Scientist: This site mixes acidic and basic side chains with aromatic rings and exposed backbone. How does an antibody satisfy the polar groups while covering the greasy ones? The target is acetone carboxylase from Agrococcus casei, possibly a single domain: MTMLGFGSTPTYPQCSKTACREEAKWVVNWRNPKIHDADRIKQWAACDDHRDELYDFVAARDFPVSITPFGIEVSEI

The starting Fv, numbered sequentially along each chain, is: VH: QVQLKESGPGLVAPSQSLSITCTVSGFSITLGVVNWVRQPPEKGLEWLGMIGSSSRTTYNSALKSRLSITKDNSKSQVFLKMNSLQTDDTARYYCAMYVLSIKKQYWGQGTLVTVSA VL: NIMMTQSPSSLAVSAGEKVTMSCKSSQSLYNKDLEVDILAWYQQKPGQSPKLLIYWADVRDSGVPDRFTGSGSGTDFTLTINSVQTEDLAVYYCHQYLDERTFGGGTKLEIK

The two are predicted to dock like this:
Amino acid sequence: MTMLGFGSTPTYPQCSKTACREEAKWVVNWRNPKIHDADRIKQWAACDDHRDELYDFVAARDFPVSITPFGIEVSEI
Amino acid sequence: QVQLKESGPGLVAPSQSLSITCTVSGFSITLGVVNWVRQPPEKGLEWLGMIGSSSRTTYNSALKSRLSITKDNSKSQVFLKMNSLQTDDTARYYCAMYVLSIKKQYWGQGTLVTVSA
Amino acid sequence: NIMMTQSPSSLAVSAGEKVTMSCKSSQSLYNKDLEVDILAWYQQKPGQSPKLLIYWADVRDSGVPDRFTGSGSGTDFTLTINSVQTEDLAVYYCHQYLDERTFGGGTKLEIK
Repeated sequence: MTMLGFGSTPTYPQCSKTACREEAKWVVNWRNPKIHDADRIKQWAACDDHRDELYDFVAARDFPVSITPFGIEVSEI
Repeated sequence: QVQLKESGPGLVAPSQSLSITCTVSGFSITLGVVNWVRQPPEKGLEWLGMIGSSSRTTYNSALKSRLSITKDNSKSQVFLKMNSLQTDDTARYYCAMYVLSIKKQYWGQGTLVTVSA
Repeated sequence: NIMMTQSPSSLAVSAGEKVTMSCKSSQSLYNKDLEVDILAWYQQKPGQSPKLLIYWADVRDSGVPDRFTGSGSGTDFTLTINSVQTEDLAVYYCHQYLDERTFGGGTKLEIK
């Protein structure tokens, strides 16, 4: 059985960075306007250590992007 | 509206350091990604590096040992420093930024830096 | 690092003619997570700063005339100008921004 986090087996969301197992506290919200409508928002979960890296990766490649705390609903960006 | 303007020394002696300031008006650089690009006279474009939202930087790996990019969000300024200049570092130096809310890319006019004894 | 090769290095055509120029990358520019090719085309007219024309391989930047068309994927990309105008005199650069940022050597377009 593969678990989502570290030593304990919590059901908490994990950071989306490859090989990271830290708890996600943030969401990087972005969308791909080339292939999806504006209501299709993709979400990458992020820990404190990877939040800004994941944001910058998307922003530097010209995608609409925002950061929110985990658990916040996002309807546009 | 949004403007980027580079300010640099013009003439620099070999082996010295270059410092260029990119001043951004009309938009916040706090969450933006700012790139530095140079162009030697009559030649192509070369990317130098970029600085992102948390002041994270990425550099051209061929030049990384000589480069430092920093910023001051409160002054809306991005700084390029390059050490150990040689004559082949003579170029026009540009800063550029994609403004997400406007969905438009902006370039400064560039500043010419001549490295000459 | 990803190398970018443009061809031809220069060409000259009459106004109204169709122009095609090639850009090849040493590695695929497609990113599976982003689902696009991370390739742009820039125009630089004499004495001016570069201007973005095309991003994500085939999307025109706002205000770019529809005679400019980007195409291709993976490692092979093309910029086409369907009916060249005299104001299209420029050097055209392809640009990858998947891993660092690398420009091609440019294609100089002249109008006869």

Colleague: Structures and binding outcomes here are all predictions, with nothing measured. Heavy-chain loops face a target helix carrying D52, E53, D56, A59 and A60. Light-chain loops cover the target's R61 to F63 and N32 to I35. Residues without a chain label belong to the target, and each trial is compared with the best design so far, the reference.

Scientist: What does light-chain I38D/V59S do?

Colleague: Predicted affinity decreases sharply. In CDR-L1, the aspartate adds a salt bridge to R61, where isoleucine only packed. But the CDR-L2 serine largely gives up valine's contact with K34, and light-chain E35 loses its salt bridge to K42. The new charge pair apparently cannot compensate.

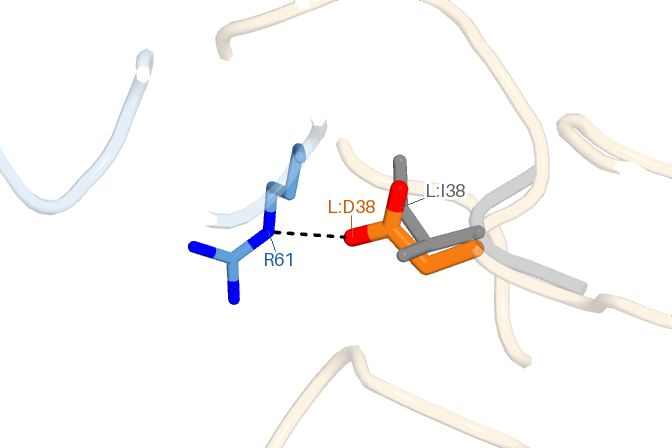
Light-chain I38D beside R61, with old side chains gray, new ones orange and target residues blue. These views use one predicted model apiece and draw its polar contacts as dashes; only those that persist from model to model count as bonds in the text.

Scientist: And heavy-chain V33I/K103R?

Colleague: It outperforms in silico and becomes the reference. The CDR-H1 isoleucine covers A59 and A60, as valine did. In CDR-H3, lysine sat near the like-charged R31, whereas arginine hydrogen-bonds to the D62 backbone and rests against P64. That may outweigh the hydrogen bonds lost between heavy-chain S53 and D56, though neither change is isolated.

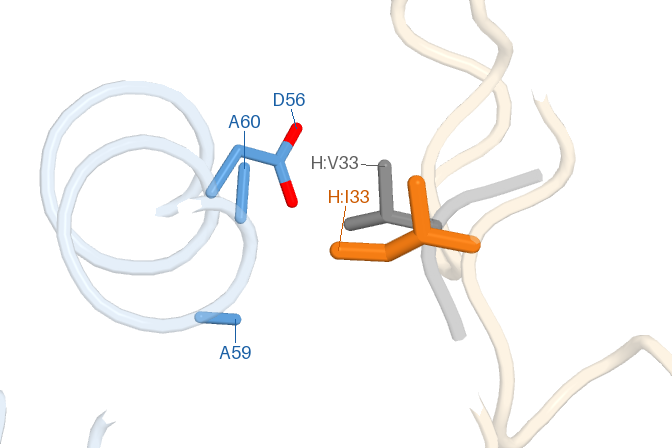
Heavy-chain V33I with target D56, A59 and A60.

Scientist: How about light-chain L34F/R101K?

Colleague: It is predicted to be strongly deleterious. The CDR-L1 leucine nestles among W30, W44, F57, R61 and F63, and phenylalanine keeps these and adds V58. The CDR-L3 lysine loses arginine's hydrogen bond to the A60 backbone. Crowding or the missing bond could be responsible.

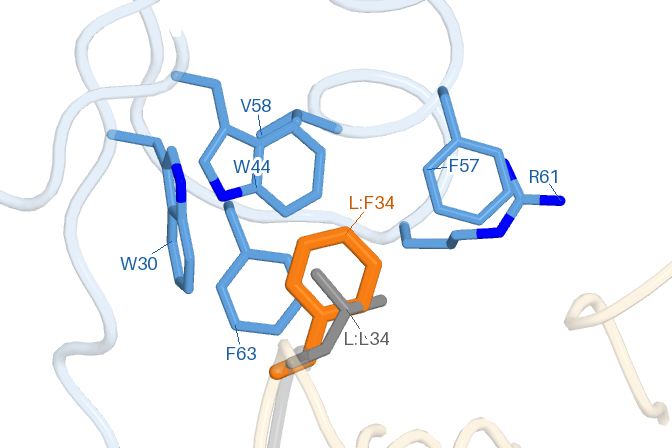
Light-chain L34F among target W30, W44, F57, V58, R61 and F63.

Scientist: What about heavy-chain M50Q/R56K, in CDR-H2?

Colleague: It underperforms in silico. Glutamine only grazes A60, which methionine covered, and lysine keeps arginine's contact with D52 but not E53. Positive charge alone may not suffice.

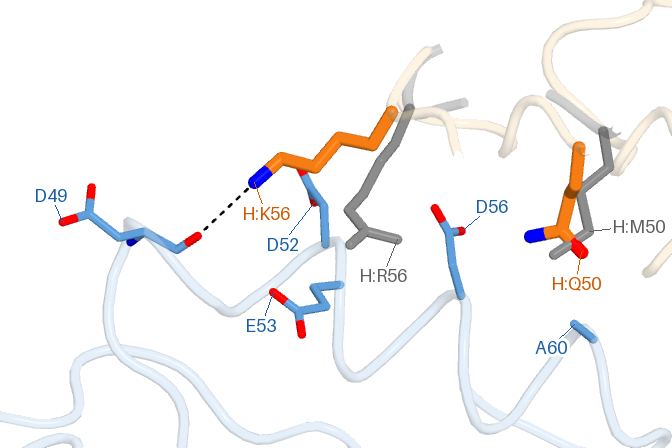
Heavy-chain M50Q/R56K with target D52, E53, D56 and A60.

Scientist: Light-chain W56Q/D58N, in CDR-L2?

Colleague: Predicted affinity falls steeply. Tryptophan lay against P33, K34, D62 and F63, and aspartate paired with K34. The variant cannot be placed reliably, so its contacts are unknown.

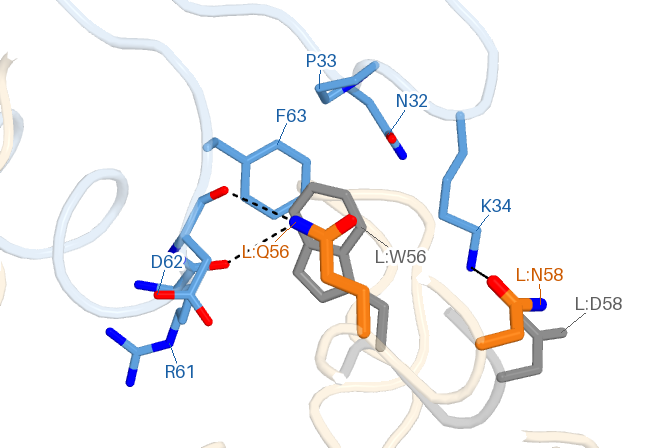
Light-chain W56Q/D58N near target P33, K34, D62 and F63.

Scientist: What follows from heavy-chain M50F/S53A?

Colleague: It is predicted to be neutral, so the reference stands. Phenylalanine takes over methionine's packing on A60, suggesting that either hydrophobe serves. The CDR-H2 serine only brushed the helix, as does alanine.

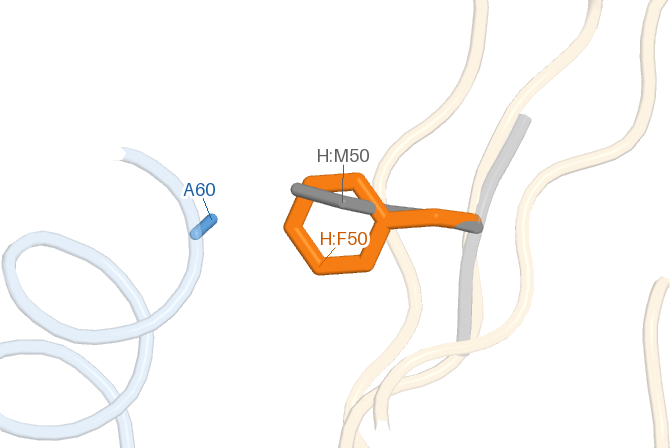
Heavy-chain M50F beside target A60.

Scientist: Heavy-chain R56Y with light-chain E35F?

Colleague: The pair underperforms badly in silico. Tyrosine retains contact with D52 and E53 and adds D56, but brings no positive charge to these acids. In CDR-L1, phenylalanine still meets I35 but forfeits glutamate's salt bridge to K42. Lost charge complementarity is a plausible cause.

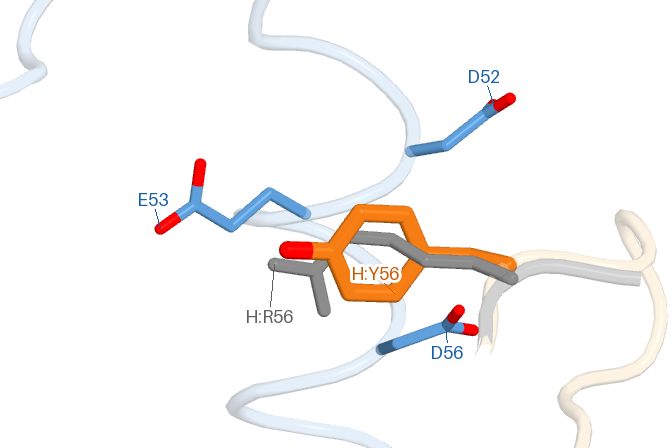
Heavy-chain R56Y with target D52, E53 and D56.

Scientist: Heavy-chain G52R with light-chain R101Y?

Colleague: Predicted affinity decreases greatly. The CDR-H2 arginine makes a salt bridge to D56, which glycine hardly reached. However, tyrosine drops the hydrogen bond to the A60 backbone, and heavy-chain M50 loses its packing there. Those losses may dominate.

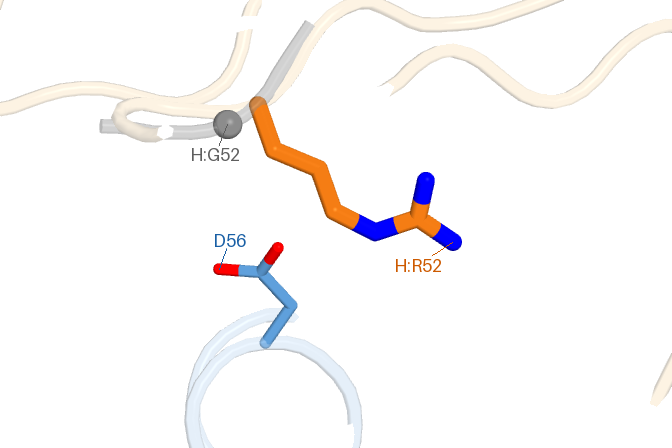
Heavy-chain G52R beside target D56.

Scientist: What does light-chain V36T do alone?

Colleague: It is predicted to be beneficial and is carried forward. The CDR-L1 valine touched K34 and F63. Threonine keeps F63 and hydrogen-bonds to N32, while light-chain D33 gains contact with W44 and light-chain I38 with F63. A hydroxyl on a valine-sized side chain seems to suit this partly polar spot.

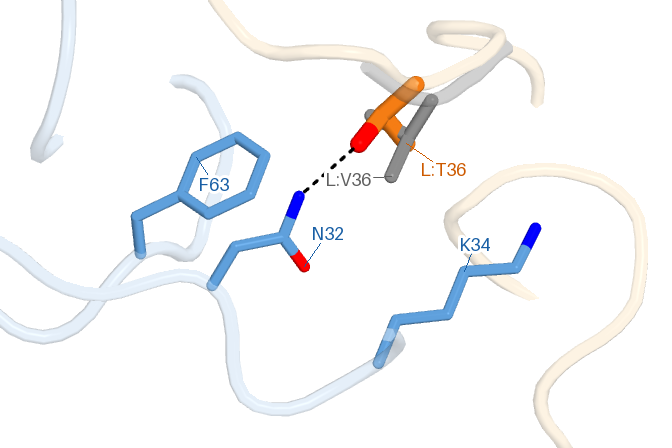
Light-chain V36T with target N32, K34 and F63.

Scientist: Heavy-chain S53G with light-chain Y97W?

Colleague: That is strongly deleterious in the predictions. Glycine gives up serine's marginal contacts. The CDR-L3 tryptophan still lies against R61 and D62, but trades tyrosine's hydrogen bonds with them for one to the A60 backbone, perhaps a poor exchange.

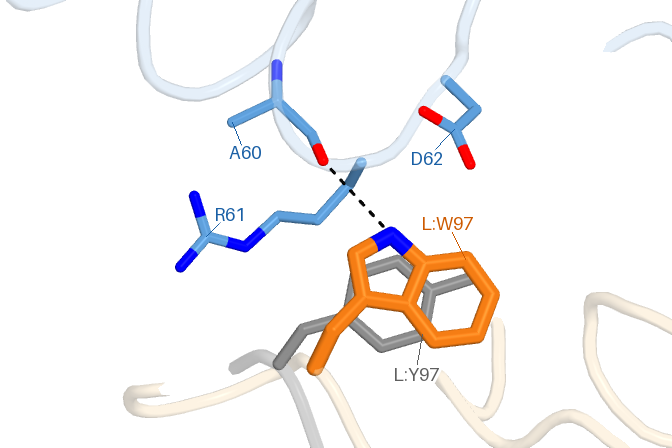
Light-chain Y97W with target A60, R61 and D62.

Scientist: And light-chain D58R?

Colleague: Predicted affinity drops markedly. The salt bridge to K34 disappears, arginine finds no stable partner, and light-chain T36 loses its bond to N32. Repulsion from the target lysine is a likely contributor.

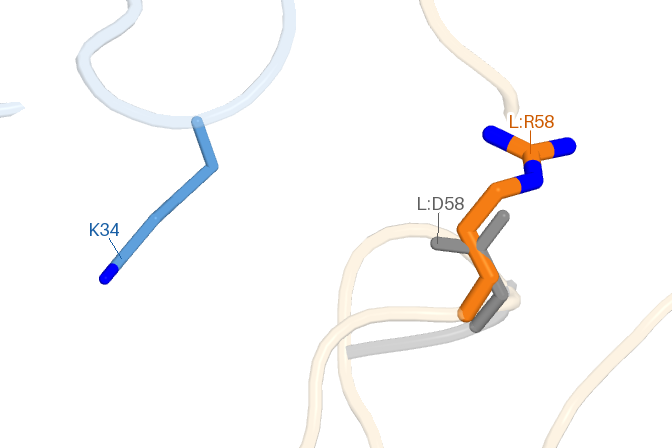
Light-chain D58R near target K34.

Scientist: Heavy-chain R56Q with light-chain R101T?

Colleague: It underperforms by a wide margin in silico. Glutamine merely skims the acidic patch that arginine covered, and threonine loses the bond to A60. Either loss could matter, and a restored hydrogen bond from heavy-chain S53 to D56 does not rescue the design.

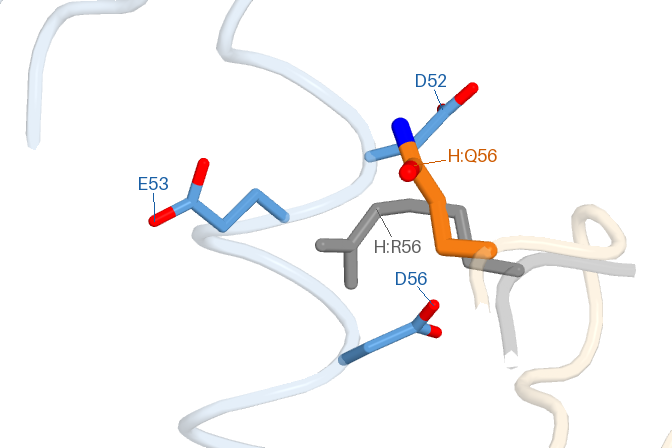
Heavy-chain R56Q with target D52, E53 and D56.

Scientist: Heavy-chain L100V with light-chain L98Y?

Colleague: Predicted affinity increases, making this the reference. The CDR-H3 valine touches A59 as leucine did, and the CDR-L3 tyrosine keeps the main-chain hydrogen bond to R61. These contacts leave the gain unexplained.

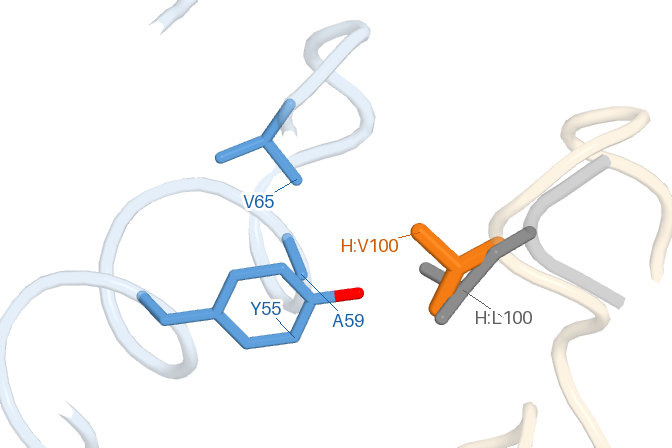
Heavy-chain L100V with target Y55, A59 and V65.

Scientist: How does light-chain Y97I fare?

Colleague: It is predicted to be deleterious. Isoleucine preserves the packing and main-chain bond with R61, but loses tyrosine's packing and hydrogen bond with D62, suggesting that the phenol matters. Heavy-chain R56 also switches its salt bridge from D56 to E53.

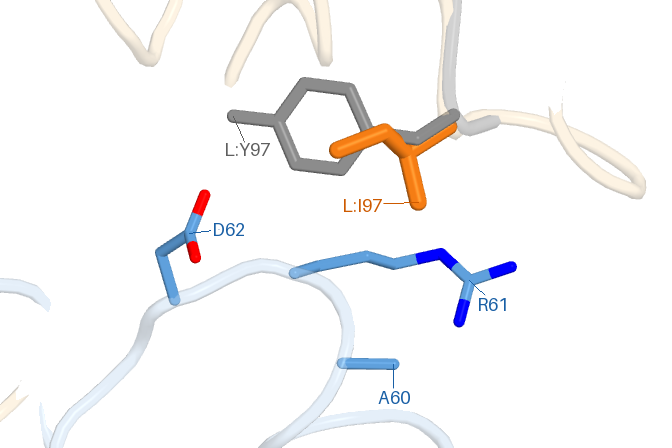
Light-chain Y97I with target A60, R61 and D62.

Scientist: Light-chain Y55S, in the framework?

Colleague: It underperforms heavily in silico. Both residues make only glancing contact with D62, but heavy-chain R103 loses its bond to the D62 backbone and heavy-chain V100 leaves A59. The ring may brace CDR-H3.

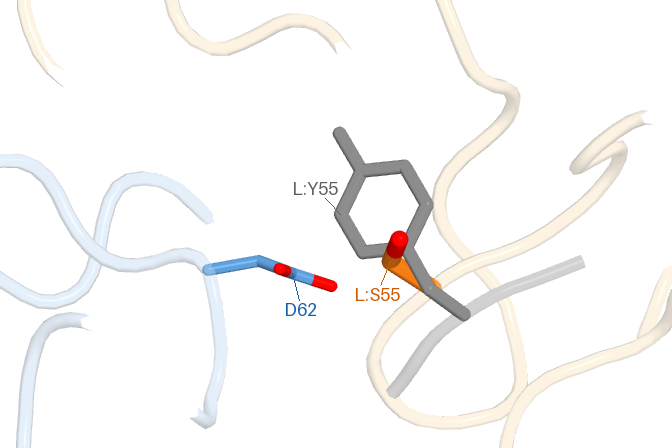
Light-chain Y55S near target D62.

Scientist: What about light-chain W56Q by itself?

Colleague: Predicted affinity decreases substantially. Glutamine keeps K34 and F63 and hydrogen-bonds to N32, but gives up P33, D62 and the bond to the R61 backbone. The broad indole seems better able to span both target loops.

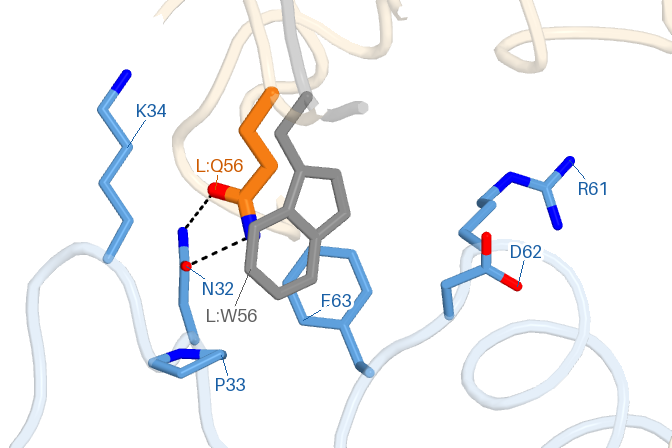
Light-chain W56Q with target N32, P33, K34, R61, D62 and F63.

Scientist: Heavy-chain G52H with light-chain Y98V?

Colleague: The predicted effect is neutral, and neither is kept. Histidine gains packing on D56 while heavy-chain M50 loses A60. Valine retains the bond to R61, which uses the binder's main chain and needs no ring.

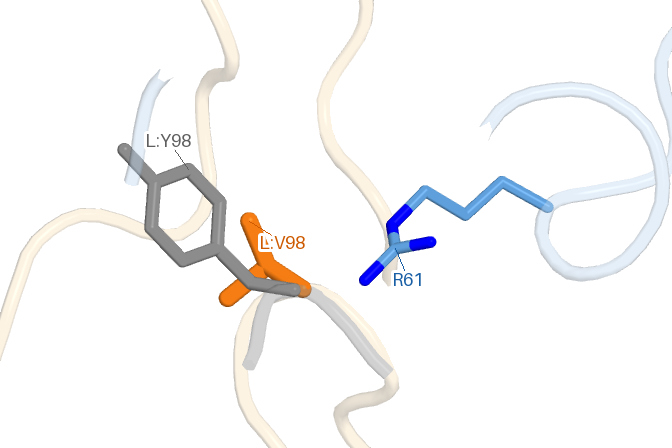
Light-chain Y98V beside target R61.

Scientist: And light-chain Y97I/Y98W?

Colleague: It is predicted to be severely deleterious. Both main-chain bonds to R61 persist, but isoleucine again abandons D62, and heavy-chain R56 loses its salt bridge to D56. The pair fares worse than isoleucine alone, so tryptophan may add a cost that its own contacts do not reveal.

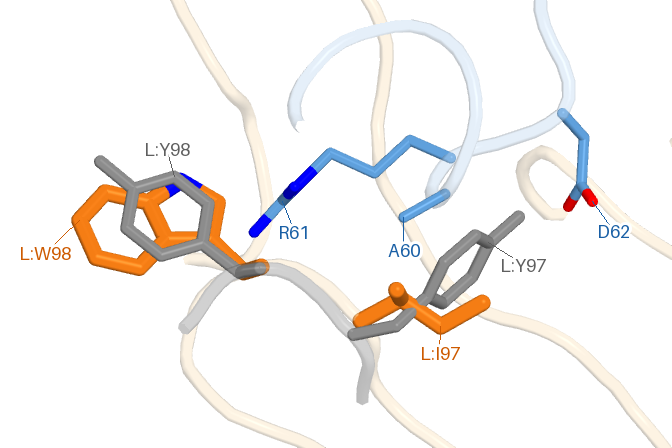
Light-chain Y97I/Y98W with target A60, R61 and D62.

Scientist: Which design comes out best overall?

Colleague: The one with heavy-chain V33I/L100V/K103R and light-chain V36T/L98Y. It far outperforms the start in silico, with a confidently modelled interface. Its sequence is: VH: QVQLKESGPGLVAPSQSLSITCTVSGFSITLGIVNWVRQPPEKGLEWLGMIGSSSRTTYNSALKSRLSITKDNSKSQVFLKMNSLQTDDTARYYCAMYVVSIRKQYWGQGTLVTVSA VL: NIMMTQSPSSLAVSAGEKVTMSCKSSQSLYNKDLETDILAWYQQKPGQSPKLLIYWADVRDSGVPDRFTGSGSGTDFTLTINSVQTEDLAVYYCHQYYDERTFGGGTKLEIK

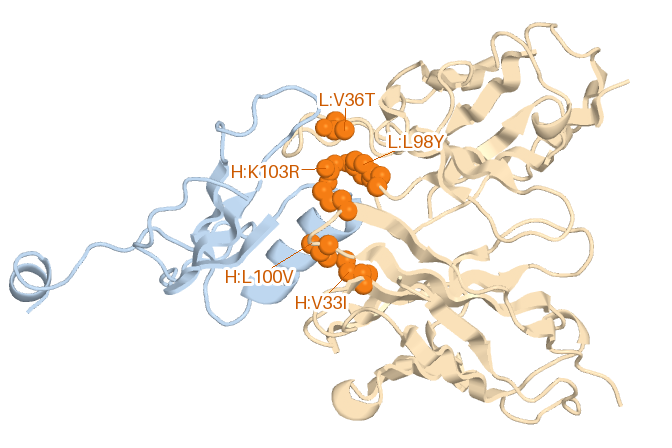
The final complex, with the target pale blue, the binder pale orange and changed side chains as orange spheres.

Scientist: So what does this target want?

Colleague: Single changes give the clearest evidence. The predictions favor light-chain W56 spanning the two loops, an acid at light-chain 58 facing K34, a small hydrogen-bonding residue at light-chain 36, and tyrosines at light-chain 97 and 55.

Paired changes suggest, less firmly, arginine at heavy-chain 56 for the acidic patch, and at heavy-chain 103 and light-chain 101 for exposed backbone. The favored design also keeps light-chain L34 in the aromatic pocket, light-chain E35 against K42, and hydrophobes at heavy-chain 33, 50 and 100 over A59 and A60.

The predictions discourage positive charge beside K34, stripping the key aromatic rings, and adding bulk or new salt bridges at the expense of existing polar contacts.